The starting design is a 65-residue helical minibinder aimed at a HAD superfamily hydrolase from Lactobacillaceae.

Target sequence: MISTGRPYTGIKSILTELGLQDQADQYAICFGGALVQTTDGRIINLRPLAYKSYLKLEAPTKMQQLHFQAVTRERIYTANRNISRYTVYESLITQQEIFYRTPSEMPKSSLIKAMIIDEESKINLLLGNWSAFAPLEKEINFCQSSPNYIEANALGVK

Starting binder sequence: MSERDRLIEQLAELKRRALAGEDPEELAAELFAAVQSYWESMPEDETIVDLIQEVIRAARRRARQ

Here is the predicted structure of the unmutated complex.
């Protein structure tokens, strides 16, 4: 069993090297616990981010001109026409394709998390002026996973 | 040669390396470095964004095989 902060797509090659791929009785814990699946693709447990919660995040991130994205099992969705260089890096590391979508075009279910993903200086300013996001902490678990990432998950993911 | 032309050539090379099966972490590091100055000068260039996505799709296709 492998546990990772990455999506399954980002550990697939490691599982193949270990001979653990494509098995009904082998498990992977992905996205820091938000998804548990078998290596043959069956979802055991999922803690999705509600679409309503995504929308509540989208408005203040847009107002503050931050790069913002929604993440599903295999895809990264963003409305930012200029893709963040951090999103590009994340996409290649995790093997997730980037889809250019508006907030209304996002999947209404199966969102795993959202990410505010930007330059460290902009993330630091956001953290120093958190008032727009503080009320959302009652329904969203926020975690800074790097100087450039703030992750927003369903409650109980960590 | 312009900064844009240099970036286009670099993205074409990264796509070739992705199709050849190069390690996604090495591709990610080089792509990140290649686009750093781009964000400072050409942030909404749809052609460059499309080329970046071609590199990503090439790497993803190879990894799935």
């Amino acid at each position: 069993m492998i546990s990772t902060g990455r999506p399954y797509t980002g550990i697939k090659s490691i599982l193949t090297e270990l001979g653990l791929q494509d098995q009904a009785d082998q498990y992977a814990i992905c996205f820091g616990g938000a998804l548990v699946q078998t290596t043959d693709g069956r979802i055991i447990n999922l803690r999705p981010l509600a679409y309503k919660s995504y929308l509540k995040l989208e408005a203040p991130t847009k107002m503050q001109q931050l790069h913002f994205q929604a993440v599903t099992r295999e895809r990264i969705y963003t409305a930012n026409r200029n893709i963040s260089r951090y999103t590009v890096y994340e996409s290649l590391i995790t093997q997730q394709e980037i889809f250019y979508r508006t907030p209304s075009e996002m999947p209404k279910s199966s969102l795993i998390k959202a990410m505010i993903i930007d330059e460290e200086s902009k993330i630091n300013l956001l953290l120093g002026n958190w008032s727009a996001f503080a009320p959302l902490e009652k329904e969203i678990n926020f975690c800074q996973s790097s100087p450039n990432y703030i992750e927003a998950n369903a409650l109980g993911v960590k | 040669m312009s900064e844009r032309d240099r970036l286009i050539e670099q993205l074409a090379e990264l796509k070739r390396r992705a199709l050849a099966g190069e390690d996604p972490e090495e591709l990610a590091a080089e792509l990140f470095a290649a686009v750093q100055s781009y964000w400072e000068s050409m942030p909404e260039d749809e052609t460059i964004v499309d080329l970046i996505q071609e590199v990503i799709r090439a790497a993803r296709r190879r990894a799935r095989q």

The binder lays its second and third helices against the target's stretch from R81 to I98. Binder residues A28, L31, F32, I52 and I56 cover a largely hydrophobic patch that includes target Y86, V88, Y89, L92 and I93, while salt bridges form around the edge.

All structures and binding effects described here come from computation, not experiment. Each round makes replacements in the binder and compares the result with the reference, the best design up to that point.

## Round 1: R64Q

Binder R64, near the end of helix 3, forms a salt bridge with target E74. Our model suggests that R64Q leaves recognition of the target about the same. The glutamine loses the bridge and only grazes target K12, so this peripheral charge pair seems to contribute little. The starting design remains the reference.

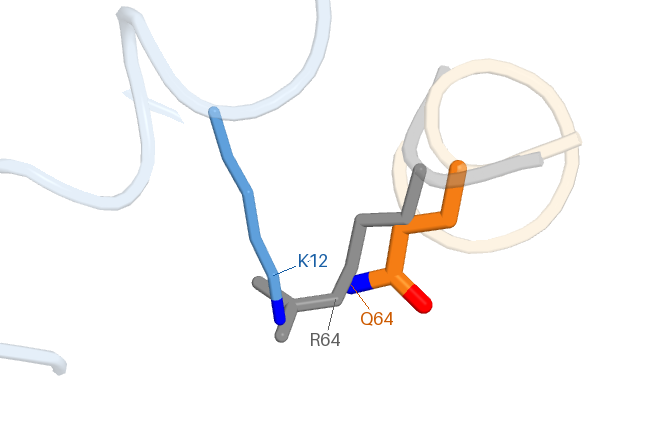
R64Q near target K12, with the old binder overlaid on the new pose; the old side chain is gray, the new one orange and target residues blue. In every panel, a dashed line is a polar contact in that particular model; the text follows the consensus of the predictions, so the two can differ.

## Round 2: A63S

Binder A63, in helix 3, just brushes target Q95. The prediction for A63S: no real change in binding. The serine hydrogen-bonds to Q95, but such a bond may do little more than replace one to water. The replacement is not kept.

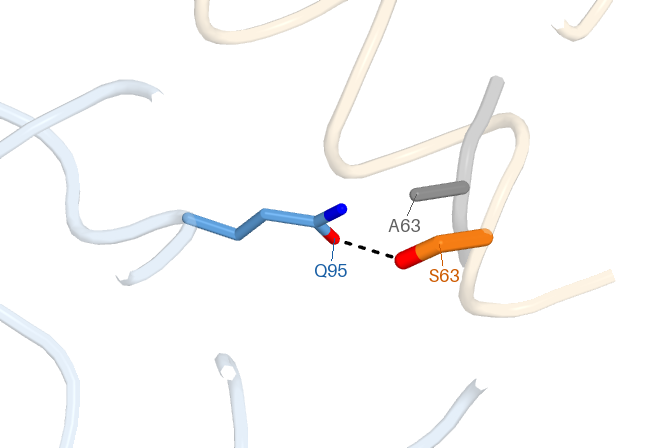
A63S beside target Q95.

## Round 3: D45P and I56T

Binder D45, in the loop between helices 2 and 3, has no steady target contact, while I56 in helix 3 rests against target S91 and L92. One would expect the double variant to bind more weakly than the reference. It has no reliable pose to inspect, and this round cannot separate the two effects. Neither replacement is kept.

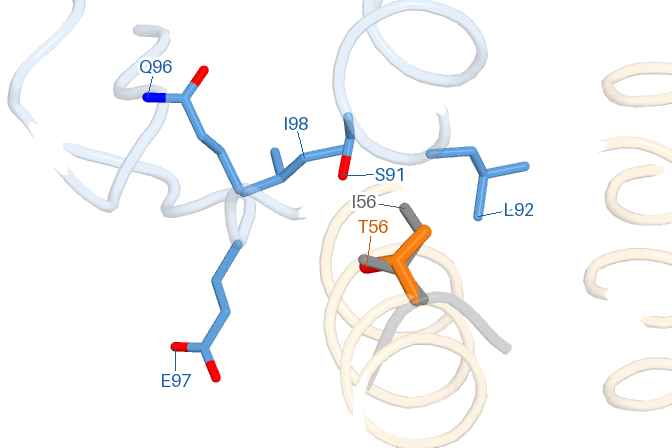
I56T with target S91, L92, Q96, E97 and I98.

## Round 4: V55I

Binder V55, in helix 3, makes no lasting contact with the target. With the reference as the baseline, V55I keeps predicted affinity about level. The isoleucine only just reaches target L92, probably burying too little surface to matter, and binder E44 takes over from E46 in pairing with target R81. The reference stays.

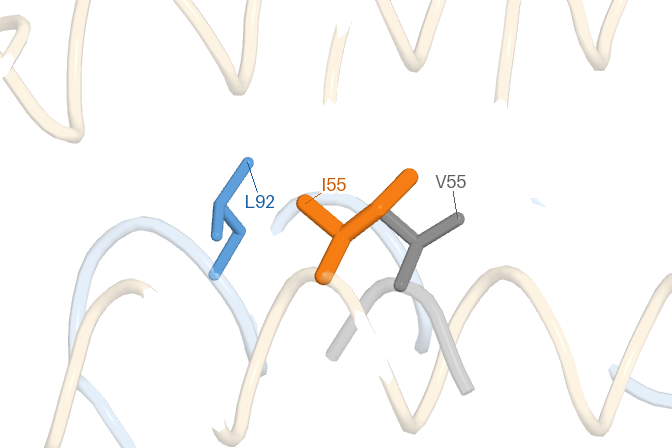
V55I near target L92.

## Round 5: Q36R and R60L

Binder Q36, in helix 2, lies against target R85. Binder R60, in helix 3, pairs with target E74, touches Q95 and hydrogen-bonds to its backbone. Our model suggests that Q36R with R60L severely hinders recognition of the target. No dependable pose emerges. An arginine could repel R85, and a leucine cannot make R60's polar bonds, so either or both may be responsible. Both are dropped.

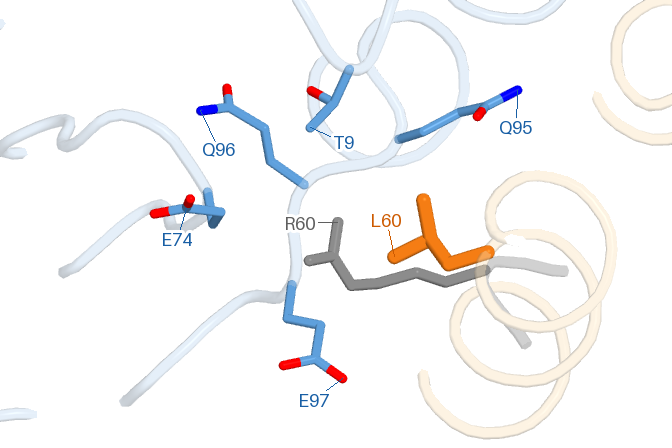
R60L with target T9, E74, Q95, Q96 and E97.

## Round 6: P24T and Q36S

Binder P24, at the start of helix 2, touches target Q95, and Q36 sits against target R85. The prediction for P24T with Q36S: a better binder. T24 now contacts target L92, S36 hydrogen-bonds to R85, and binder R60 gains a backbone hydrogen bond with Q95. A small hydroxyl plausibly suits the arginine, though neither replacement can be credited alone. This variant becomes the reference.

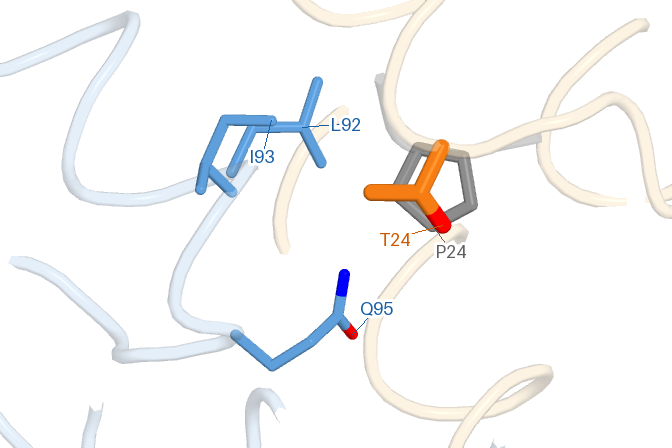
P24T with target L92, I93 and Q95.

## Round 7: V35D

In the new reference, binder V35 in helix 2 leans on target R85. One would expect the V35D variant to bind more weakly. Although aspartate might seem a natural partner for arginine, D35 ends up near the like charge of target E119, and binder T24, A28 and L31 each lose a contact with the hydrophobic patch. Repulsion and disturbed packing are the likely costs, and V35 stays.

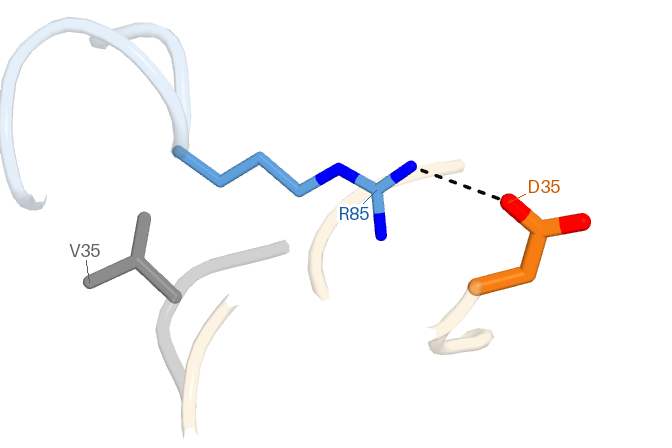
V35D near target R85, with the old binder overlaid on the new pose.

## Round 8: W39L

Binder W39, late in helix 2, presses against target I83. Relative to the reference, W39L greatly raises predicted affinity. Leucine keeps that contact, the backbone of binder P43 now hydrogen-bonds to the backbone of I83, and binder I56 gains contact with target S91. The smaller side chain probably lets the binder's loop settle closer to the target. W39L is carried forward.

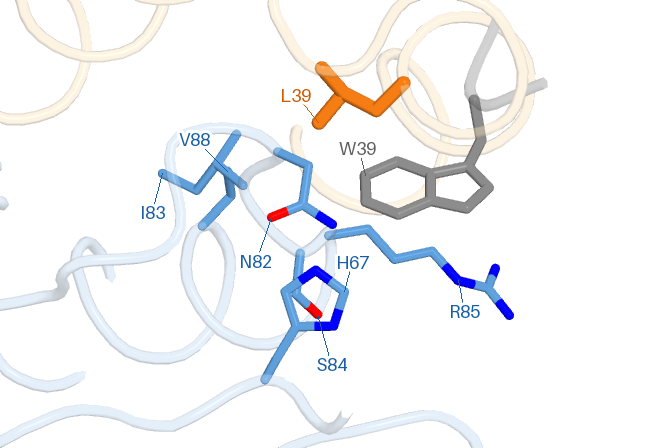
W39L with target H67, N82, I83, S84, R85 and V88.

## Round 9: Q53N

Binder Q53, in helix 3, touches target I98 and hydrogen-bonds to its backbone. Our model suggests that Q53N enhances recognition of the target. Asparagine keeps the hydrogen bond and lies against target E97. Binder V35 and I56 gain contacts, although R60 loses its bridge to target E74. Making the same bond with a shorter side chain may draw the helix closer. Q53N joins the reference.

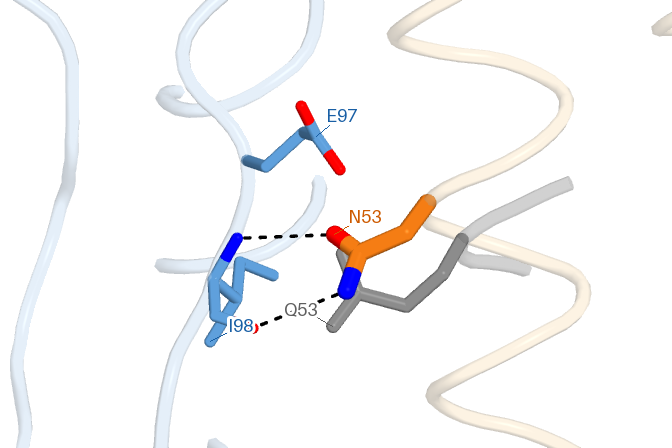
Q53N with target E97 and I98.

## Round 10: I56K

Binder I56 now nestles among target S91, L92, Q95, Q96 and E97. The prediction for I56K: a much worse binder. Lysine hydrogen-bonds to S91 and the Q96 backbone, but no longer lies against Q95 or E97 and forms no salt bridge. Those bonds probably cannot repay the cost of pulling a charge out of water into this enclosed spot. I56 is retained.

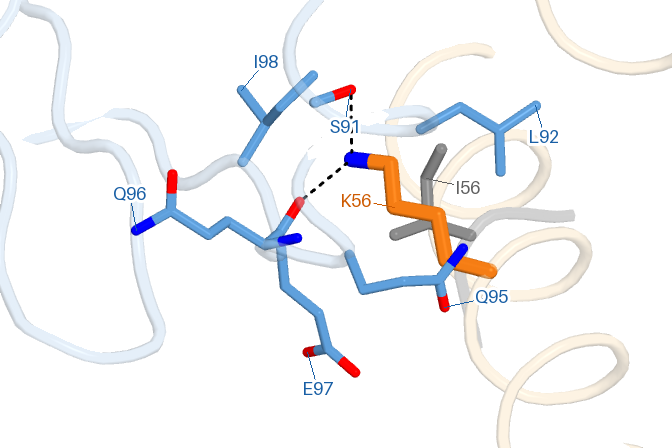
I56K with target S91, L92, Q95, Q96, E97 and I98.

## Round 11: D45P and A63S

Binder D45 still lacks a steady partner, and A63 lightly touches target K12, S13, T16 and Q95. One would expect this variant to bind more weakly than the reference. P45 meets target N82 and S63 bonds to Q95, while binder E44 loses contact with target R81. Since A63S alone was neutral earlier, suspicion falls on the proline, which may restrict the loop's shape. Neither is kept.

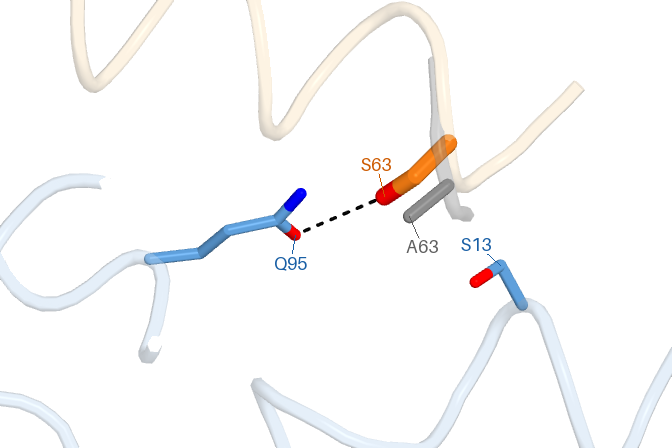
A63S with target S13 and Q95.

## Round 12: R62K and A63S

Binder R62, in helix 3, has no steady target contact, and A63 again only skims the surface. Against the reference, R62K with A63S keeps predicted affinity near baseline. K62 finds no partner either, and S63 makes its usual bond to target Q95. That the serine is again tolerated points further to D45P as the problem in round 11. The reference is unchanged.

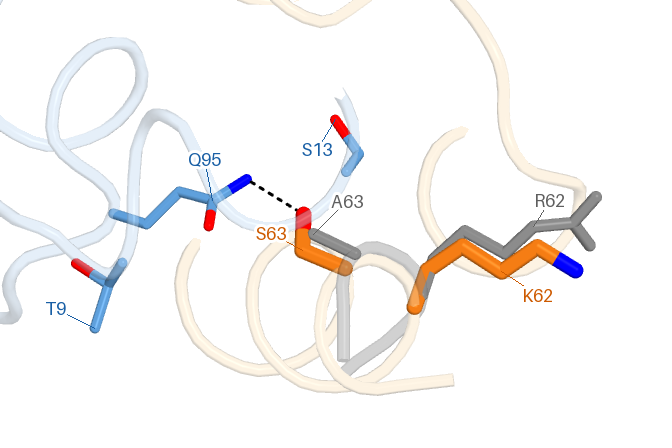
A63S and R62K with target T9, S13 and Q95.

## Round 13: I56T

This time I56T is made alone, at the binder position surrounded by target S91, L92 and Q95 to E97. Our model suggests that it has little effect on recognition of the target. Threonine hydrogen-bonds to S91 and stays against Q95, Q96 and E97, while binder T24 and V55 pick up contact with L92. Unlike lysine, it is compact and uncharged, which may explain the tolerance. This also implicates D45P in round 3, though the reference differed then. I56 stays.

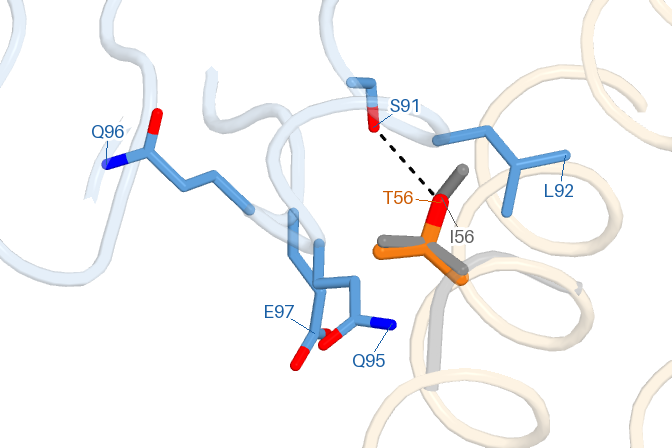
I56T with target S91, L92, Q95, Q96 and E97.

## Round 14: A28M

Binder A28, in helix 2, fits against target Y89, L92 and I93. The prediction for A28M: essentially no change in binding. Methionine touches only L92, and binder E25 loses its contacts with target R6 and I93, but binder F32 gains target V88 and L92. The extra bulk seems to shift the helix, with gains offsetting losses. Alanine is retained.

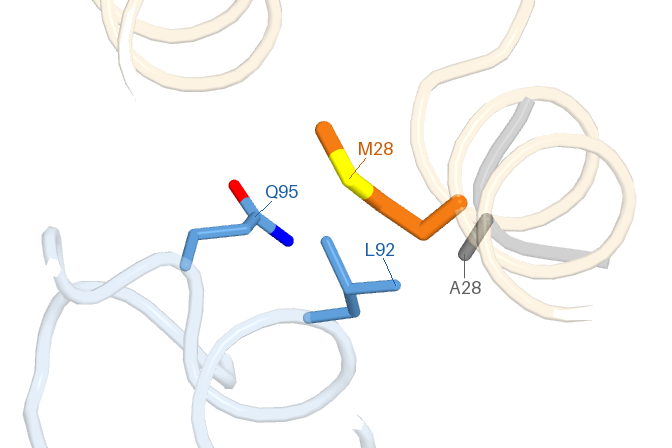
A28M with target L92 and Q95, with the old binder overlaid on the new pose.

## Round 15: L31V

Binder L31, in helix 2, covers target V88 and L92. One would expect the L31V variant to bind more weakly than the reference. Valine makes no steady target contact, apparently being too short, and binder E25 and A28 lose contacts too. A new salt bridge from binder E40 to target R85 does not appear to compensate. L31 stays.

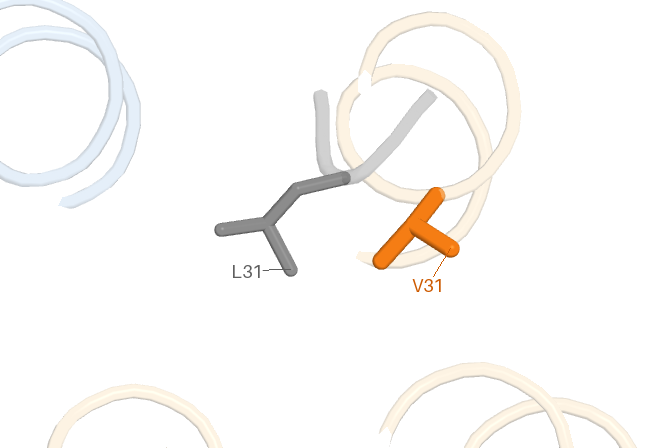
L31V, with the old binder overlaid on the new pose and no target residue near enough to draw.

## Round 16: E25H

Binder E25, early in helix 2, forms a salt bridge with target R6 and touches I93. With the reference as the baseline, E25H lowers predicted affinity. Histidine keeps the I93 contact and hydrogen-bonds to R6, but is mostly uncharged, so the lost charge pairing is the likely cost. E25 is kept.

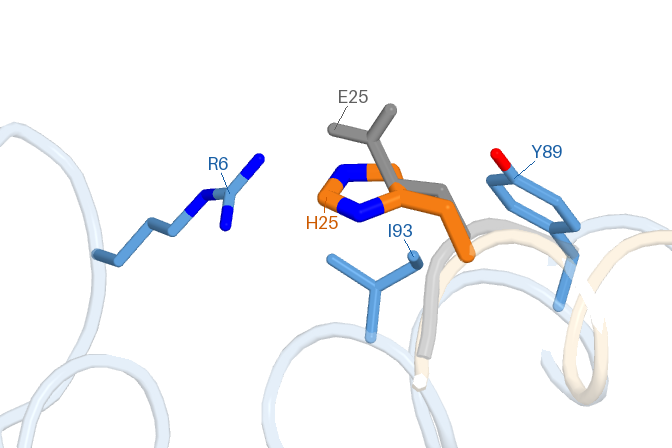
E25H with target R6, Y89 and I93.

## What this target wants from a binder

The best design is the reference set in round 9, carrying P24T, Q36S, W39L and Q53N. It has a confidently modelled interface and is predicted to bind far better than the start.

Final binder sequence: MSERDRLIEQLAELKRRALAGEDTEELAAELFAAVSSYLESMPEDETIVDLINEVIRAARRRARQ

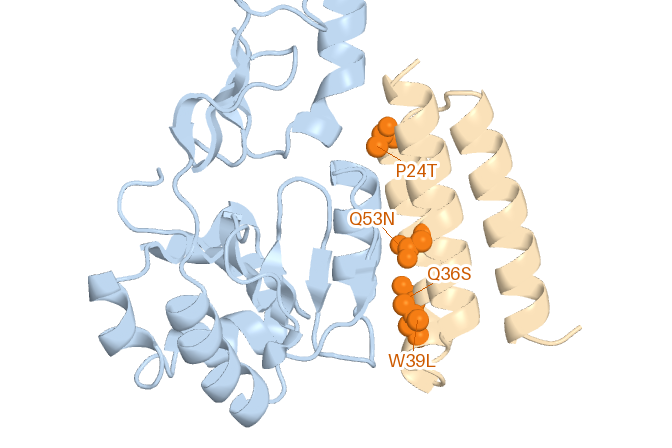
The final complex, with the target pale blue, the binder pale orange and side chains that differ from the start as orange spheres.

The predictions favor a hydrophobic face built from binder A28, L31, F32, V35, I52 and I56 over the target helix spanning R85 to I93. Position 31 appears to need leucine's reach, position 56 a compact, uncharged side chain, and position 39 leucine in preference to tryptophan.

Around that face, they favor an acid at binder position 25 for target R6 and asparagine at 53 for the target's I98 backbone. Serine at 36, facing target R85, and threonine at 24 are supported only as a pair. Binder R57 and R60 both pair with target E97 in the final model, though neither is tested alone.

The changes to avoid, according to the predictions, are aspartate at 35, lysine at 56, Q36R combined with R60L, and probably proline at 45. The replacements tried at binder positions 28, 55, 62, 63 and 64 offer no clear gain.